# Reading a nanobody interface on a response regulator

The surface this nanobody covers combines a largely nonpolar helix with neighbouring loops that carry prolines and charged side chains. It belongs to a two-component system response regulator from an Acidobacteriota bacterium.

Target sequence: MKILVVDDDPAMLIVAALALEKIGGHEVLQAQDGAEAIQCAKEKRPDAILMDMVMPDLDGPDVLEKLRAHEETGQIPVIFHTAKNSPSDVRSMLALGAKGVIGKPFDPLMLPGEIARILQS

Starting nanobody: QVQLVESGGGLVQPGGSLRLSCAASGFTSGDIYEGWFRQDPGKEREFVAALFTRYDIPAYADSVKGRFTISRDNAKNTLYLQMNNPKPEDTAVYYCARKDILSRGGTSYELSYWGQGTQVTVSS

Co-folded model of the target and the binder:
Amino acid sequence: MKILVVDDDPAMLIVAALALEKIGGHEVLQAQDGAEAIQCAKEKRPDAILMDMVMPDLDGPDVLEKLRAHEETGQIPVIFHTAKNSPSDVRSMLALGAKGVIGKPFDPLMLPGEIARILQS
Amino acid sequence: QVQLVESGGGLVQPGGSLRLSCAASGFTSGDIYEGWFRQDPGKEREFVAALFTRYDIPAYADSVKGRFTISRDNAKNTLYLQMNNPKPEDTAVYYCARKDILSRGGTSYELSYWGQGTQVTVSS
Repeated sequence: MKILVVDDDPAMLIVAALALEKIGGHEVLQAQDGAEAIQCAKEKRPDAILMDMVMPDLDGPDVLEKLRAHEETGQIPVIFHTAKNSPSDVRSMLALGAKGVIGKPFDPLMLPGEIARILQS
Repeated sequence: QVQLVESGGGLVQPGGSLRLSCAASGFTSGDIYEGWFRQDPGKEREFVAALFTRYDIPAYADSVKGRFTISRDNAKNTLYLQMNNPKPEDTAVYYCARKDILSRGGTSYELSYWGQGTQVTVSS
């Protein structure tokens, strides 16, 4: 699959990309902010987006809303990748239209399997 | 109370080596990673390397792969950046960084900590 990873922290982007590329065998795109994420989603049309909930300027919910507003990106499954993963936080993210939630910290070795599980549900 | 203290910066010749250290103290929560960023005056802070300490997984920016090595001495609670074959473009202030998870009120937050920075100058 082609997966877009979005996080304002480059360390998180690189470790997620390594896990998804080396272990998952995916093509990985990276974005460091919400505007870059929206642009990349429109241009590259990834099969899924793994996105941080908390980012400066456009946060995860803002980006999700904007992606859903465009026909070309409105159907791309979005998985939030966040430390904010209480049961109420998860319910809120699913209500916004997220496909699922993966908590931080994550095990890089398990990340591709977690994504596959969420996308199959 | 929490503190990251960098040391080991200075002047180095191209092709030489330099080792940066970052001593951590006062932390009681688990980290996601410890790492190094760098910044030239007037530019944005650039990622250099991180160690995902729970899994002992290093990550490097492309610009430093094969030249820099990140490591940790758990007994000394100290993170290292070994800089081999430095280039003039590696000249910057290097910052030790740590990202933690803090749990409060049934939810969790990311929290970033930074050291004061140490200057590395690679002579041209």

Residues are numbered sequentially along each chain, not by an antibody scheme. Every structure here, and every gain, loss or tie, is a computational estimate rather than a measurement. Each candidate is built on the best design so far and compared with it.

## 1. F52G+S108N

How does predicted affinity change with F52G+S108N? It falls sharply, and no reliable complex emerges. In the starting binder, F52 of CDR2 rests on target A11, M12 and V15, while S108 of CDR3 touches target A83. Glycine removes the ring from a nonpolar patch, a plausible cost, but the two replacements cannot be separated here.

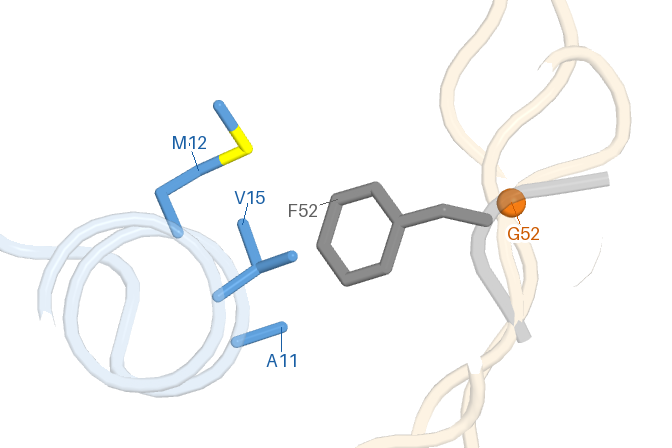
F52G overlaid on the earlier pose beside target A11, M12 and V15, with the old side chain gray, the new orange and the target's residues blue. Each close-up shows one of several predicted models, with close polar atoms joined by dashes; the description keeps to bonds found in a majority of the models.

## 2. F52N

Where does F52N stand against the best design so far? Far behind in predicted binding, with no dependable pose. Asparagine is smaller and polar, and probably makes a poor cover for target A11, M12 and V15.

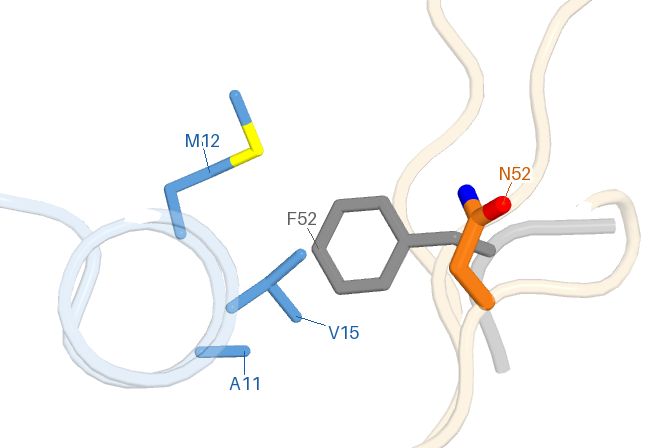
F52N with target A11, M12 and V15.

## 3. F52W

Would skipping F52W mean missing a better binder? No, predicted binding declines steeply, and the model cannot place the nanobody with confidence. Tryptophan is aromatic too, but bulkier, which suggests that the space against the target helix demands the right shape as well as nonpolar character.

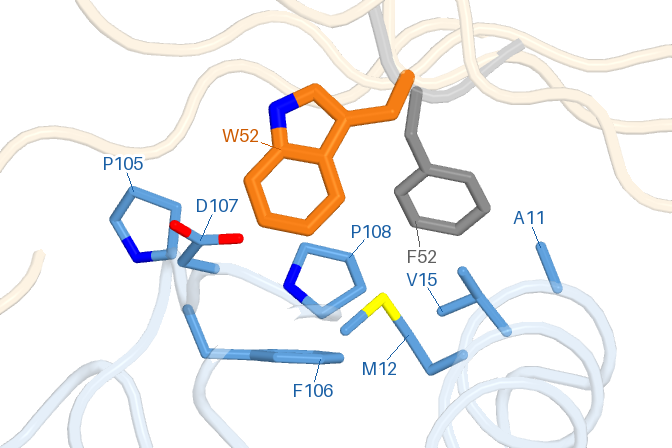
F52W overlaid on the earlier pose, with target A11, M12, V15 and P105 through P108.

## 4. R54K+Y55R

Is the interaction likely to be reinforced by R54K+Y55R? Yes, it is predicted to strengthen. In CDR2, R54 only grazes target P105, whereas K54 lies against target D107. Binder Y55 rests on target F106, D107 and P108; R55 instead contacts D107 and L109 and forms a salt bridge with D107. Binder A59 loses its contact with target I14.

Pairing a positive charge with the aspartate is a plausible benefit, although this candidate alone cannot divide the credit. Both replacements carry forward.

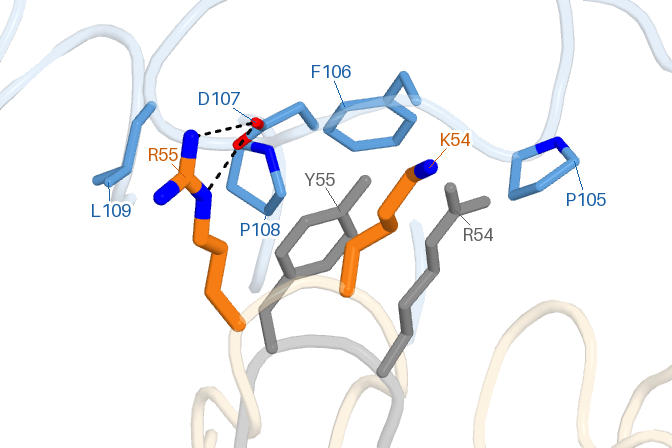
R54K+Y55R beside the target stretch from P105 to L109, including D107.

## 5. K99V

How does K99V look for binding? Very poor in the prediction, which yields no trustworthy pose. Binder K99, in CDR3, forms a salt bridge with target D9. Valine has neither the reach nor the charge to do so, which probably explains the drop.

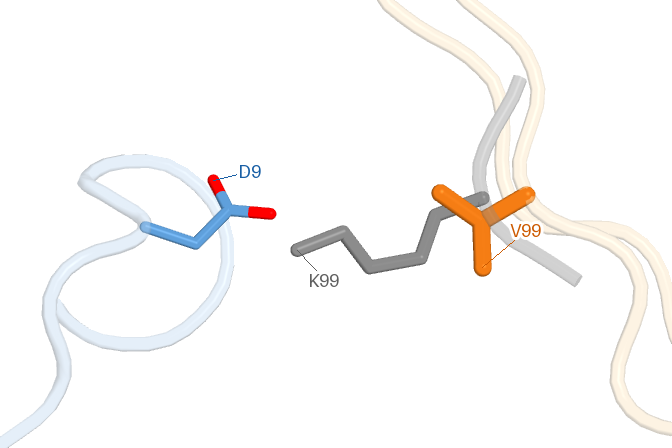
K99V overlaid on the earlier pose, with target D9.

## 6. I57F

Is I57F worse at binding than the best design so far? No, it is predicted to be better. Binder I57, in CDR2, contacts target P108, while F57 extends across V15, L18, P108 and L109. Binder K54 also gains contact with target P105, and binder A59 with target V15.

The larger ring appears to fill a hydrophobic area between the target's helices that isoleucine only partly covers. I57F carries forward, joining R54K+Y55R.

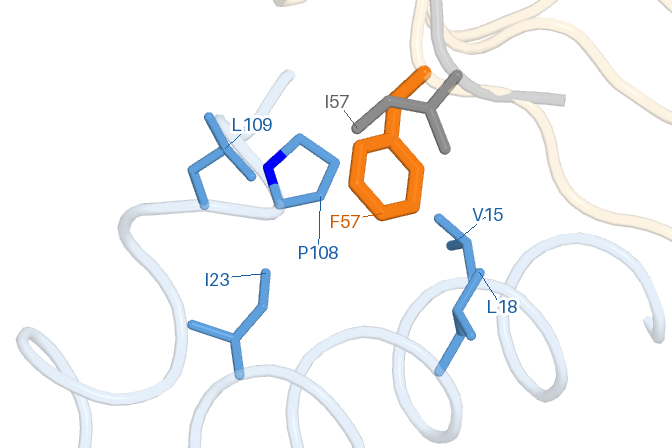
I57F among target V15, L18, I23, P108 and L109.

## 7. Y33V

What happens to predicted affinity with Y33V? It drops steeply, leaving no convincing pose. Binder Y33, in CDR1, hydrogen-bonds to target D9 and lies against D9, A11 and M12. Valine's short side chain cannot make that bond and likely leaves much of this surface uncovered.

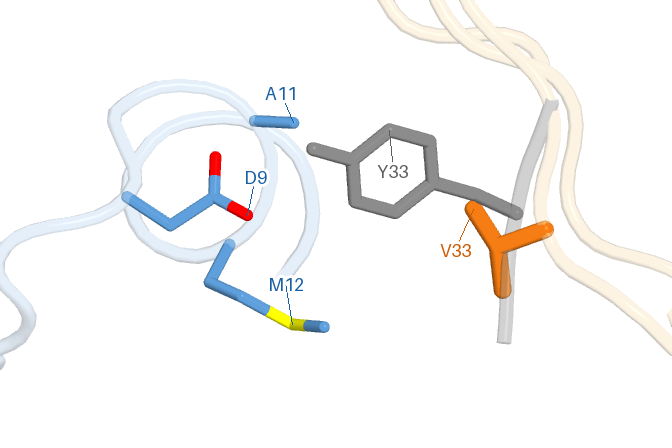
Y33V overlaid on the earlier pose, with target D9, A11 and M12.

## 8. I32G+Y33V

Where does I32G+Y33V place relative to the best design so far? A long way behind in modelled binding, and the pose is uncertain. Glycine removes the CDR1 side chain that touches target M12, K104 and P105. Since Y33V alone already causes a large drop, the importance of binder I32 remains open.

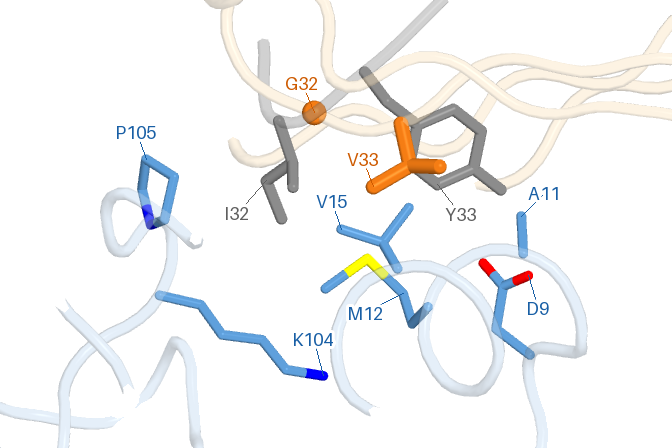
I32G+Y33V with target D9, A11, M12, V15, K104 and P105.

## 9. K54R

Would leaving out K54R cost us a better binder? No, it is expected to bind about the same. Lysine and arginine, both long and positive, each lie against target P105, F106 and D107. This return to the original residue suggests that Y55R supplied most of the earlier paired gain, although F57 is now present too. The binder keeps K54.

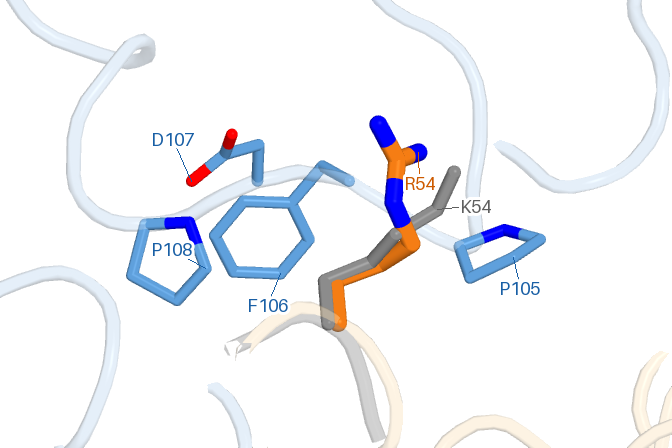
K54R alongside target P105, F106, D107 and P108.

## 10. K99L+G106A

Is K99L+G106A likely to strengthen the interaction? No, it is predicted to undermine it severely, with no credible pose. Leucine cannot keep the salt bridge from binder K99 to target D9. Alanine adds a methyl group to CDR3 where G106 only brushes target S86. The lost charge fits the K99V result, but G106A may contribute as well.

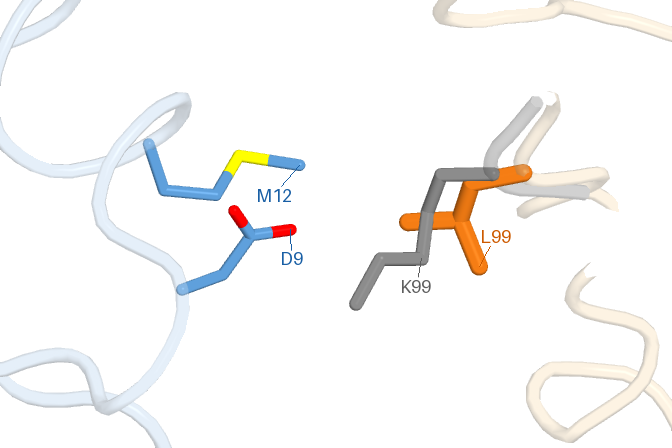
K99L overlaid on the earlier pose, with target D9 and M12.

## 11. Y33W

What is the outlook for binding with Y33W? Poor, as predicted binding deteriorates, though less than with valine. Tryptophan keeps a hydrogen bond to target D9 and contact with D9 and A11, but loses M12. Binder E110 also ends up near target D9, bringing like charges together. An aromatic hydrogen-bond donor seems to preserve part of tyrosine's role, with a less suitable fit.

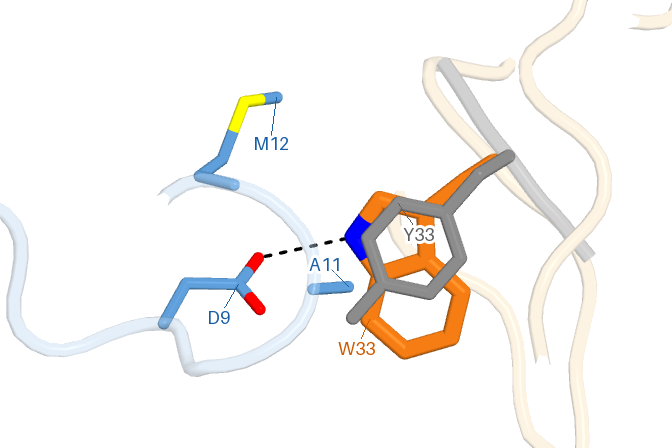
Y33W with target D9, A11 and M12.

## 12. E110Y

Does E110Y bind less well than the best design so far? Yes, it is predicted to be worse. Binder E110, in CDR3, forms a salt bridge with target K104 but sits near the like charge of target D52. Tyrosine removes that repulsion, hydrogen-bonds to both residues and also touches target A83. Elsewhere, the backbone of binder G106 gains a hydrogen bond to target S86, and binder I32 loses target P105.

The added contacts do not explain the decline. Perhaps the salt bridge is worth more than they are.

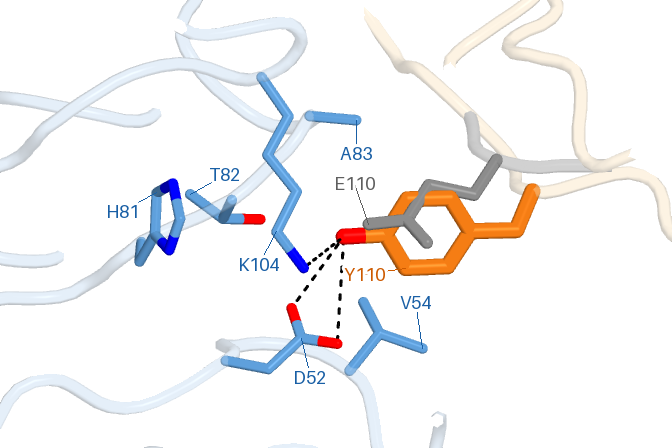
E110Y among target D52, V54, H81, T82, A83 and K104.

## 13. Y33N+F52S

How does predicted affinity respond to Y33N+F52S? It falls a long way, and no reliable pose is found. Small polar side chains replace both binder rings that cover target A11 and M12, one of which also bonds to target D9. Earlier single replacements suggest that either change could be costly.

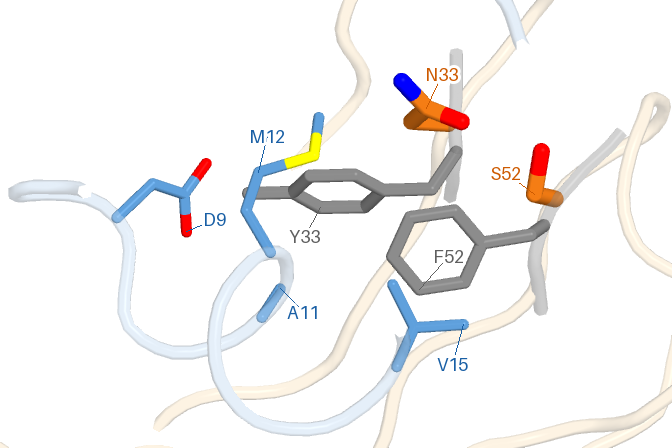
Y33N+F52S overlaid on the earlier pose, with target D9, A11, M12 and V15.

## 14. Y33L+S108G

How does Y33L+S108G compare with the best design so far? It trails badly in predicted binding and has no well-defined pose. Leucine is hydrophobic but cannot hydrogen-bond to target D9. Binder S108 makes only glancing contact with target A83 and K84, so Y33L is the likelier cause, though glycine could also loosen CDR3.

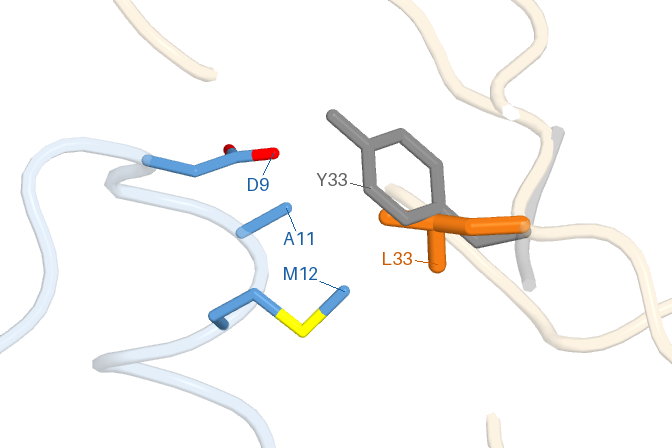
Y33L overlaid on the earlier pose, with target D9, A11 and M12.

## 15. P58L

Would passing over P58L mean overlooking a better binder? No, predicted binding declines. At this CDR2 position, proline and leucine alike only skim target L18, and binder K99 gains some packing against target D9. These contacts do not account for the result; proline's rigidity may help hold neighbouring F57 in place.

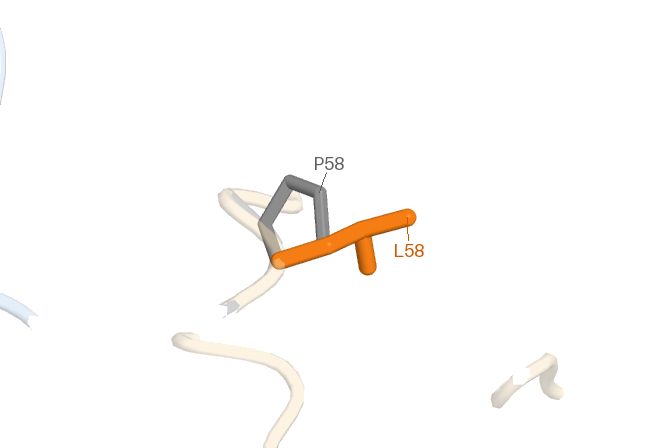
P58L, with no target residue close enough to be drawn.

## 16. R55I

Is R55I likely to reinforce the interaction? No, it is predicted to weaken it greatly. Binder R55 contacts target L109 and forms a salt bridge with target D107, whereas isoleucine rests only on target P108. Binder I32 also loses target K104 and P105, and binder K54 loses P105. Removing the charge pair, perhaps along with the fit of a short branched side chain, seems to disturb contacts along this target loop.

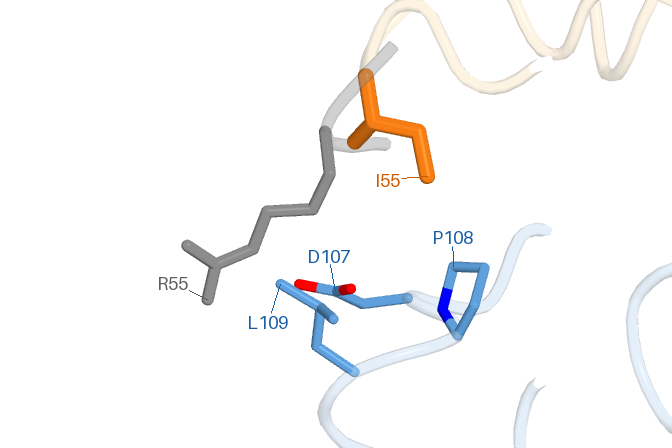
R55I with target D107, P108 and L109.

## What this target wants

The best design overall carries R54K+Y55R+I57F. It is predicted to bind far better than the starting nanobody, and its interface is modelled with confidence.

Final nanobody: QVQLVESGGGLVQPGGSLRLSCAASGFTSGDIYEGWFRQDPGKEREFVAALFTKRDFPAYADSVKGRFTISRDNAKNTLYLQMNNPKPEDTAVYYCARKDILSRGGTSYELSYWGQGTQVTVSS

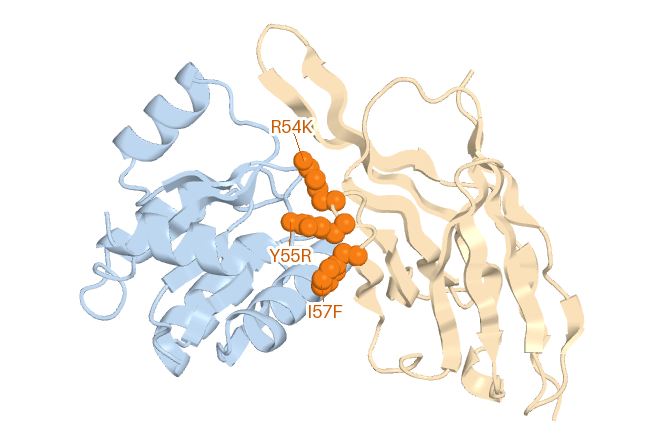
The whole final complex, with the target pale blue, the binder pale orange and the side chains that differ from the start as orange spheres.

The predictions favor well-fitted aromatic rings over the target's nonpolar surface: binder F52 on A11, M12 and V15, and binder F57 across V15, L18, P108 and L109. Binder position 33 does best with tyrosine, which covers target A11 and M12 while hydrogen-bonding to D9. Framework residues F37 and F47 also lie against the helix around target P10, but remain untested.

Around these rings, the predictions favor complementary charges: binder K99 with target D9, binder R55 with target D107, and binder E110 with target K104. Binder position 54 accepts lysine or arginine, and proline is preferred to leucine at 58.

They argue against shrinking the binder's rings at 33 and 52, enlarging either to tryptophan, or trading a salt bridge for an uncharged side chain, even one that makes more contacts.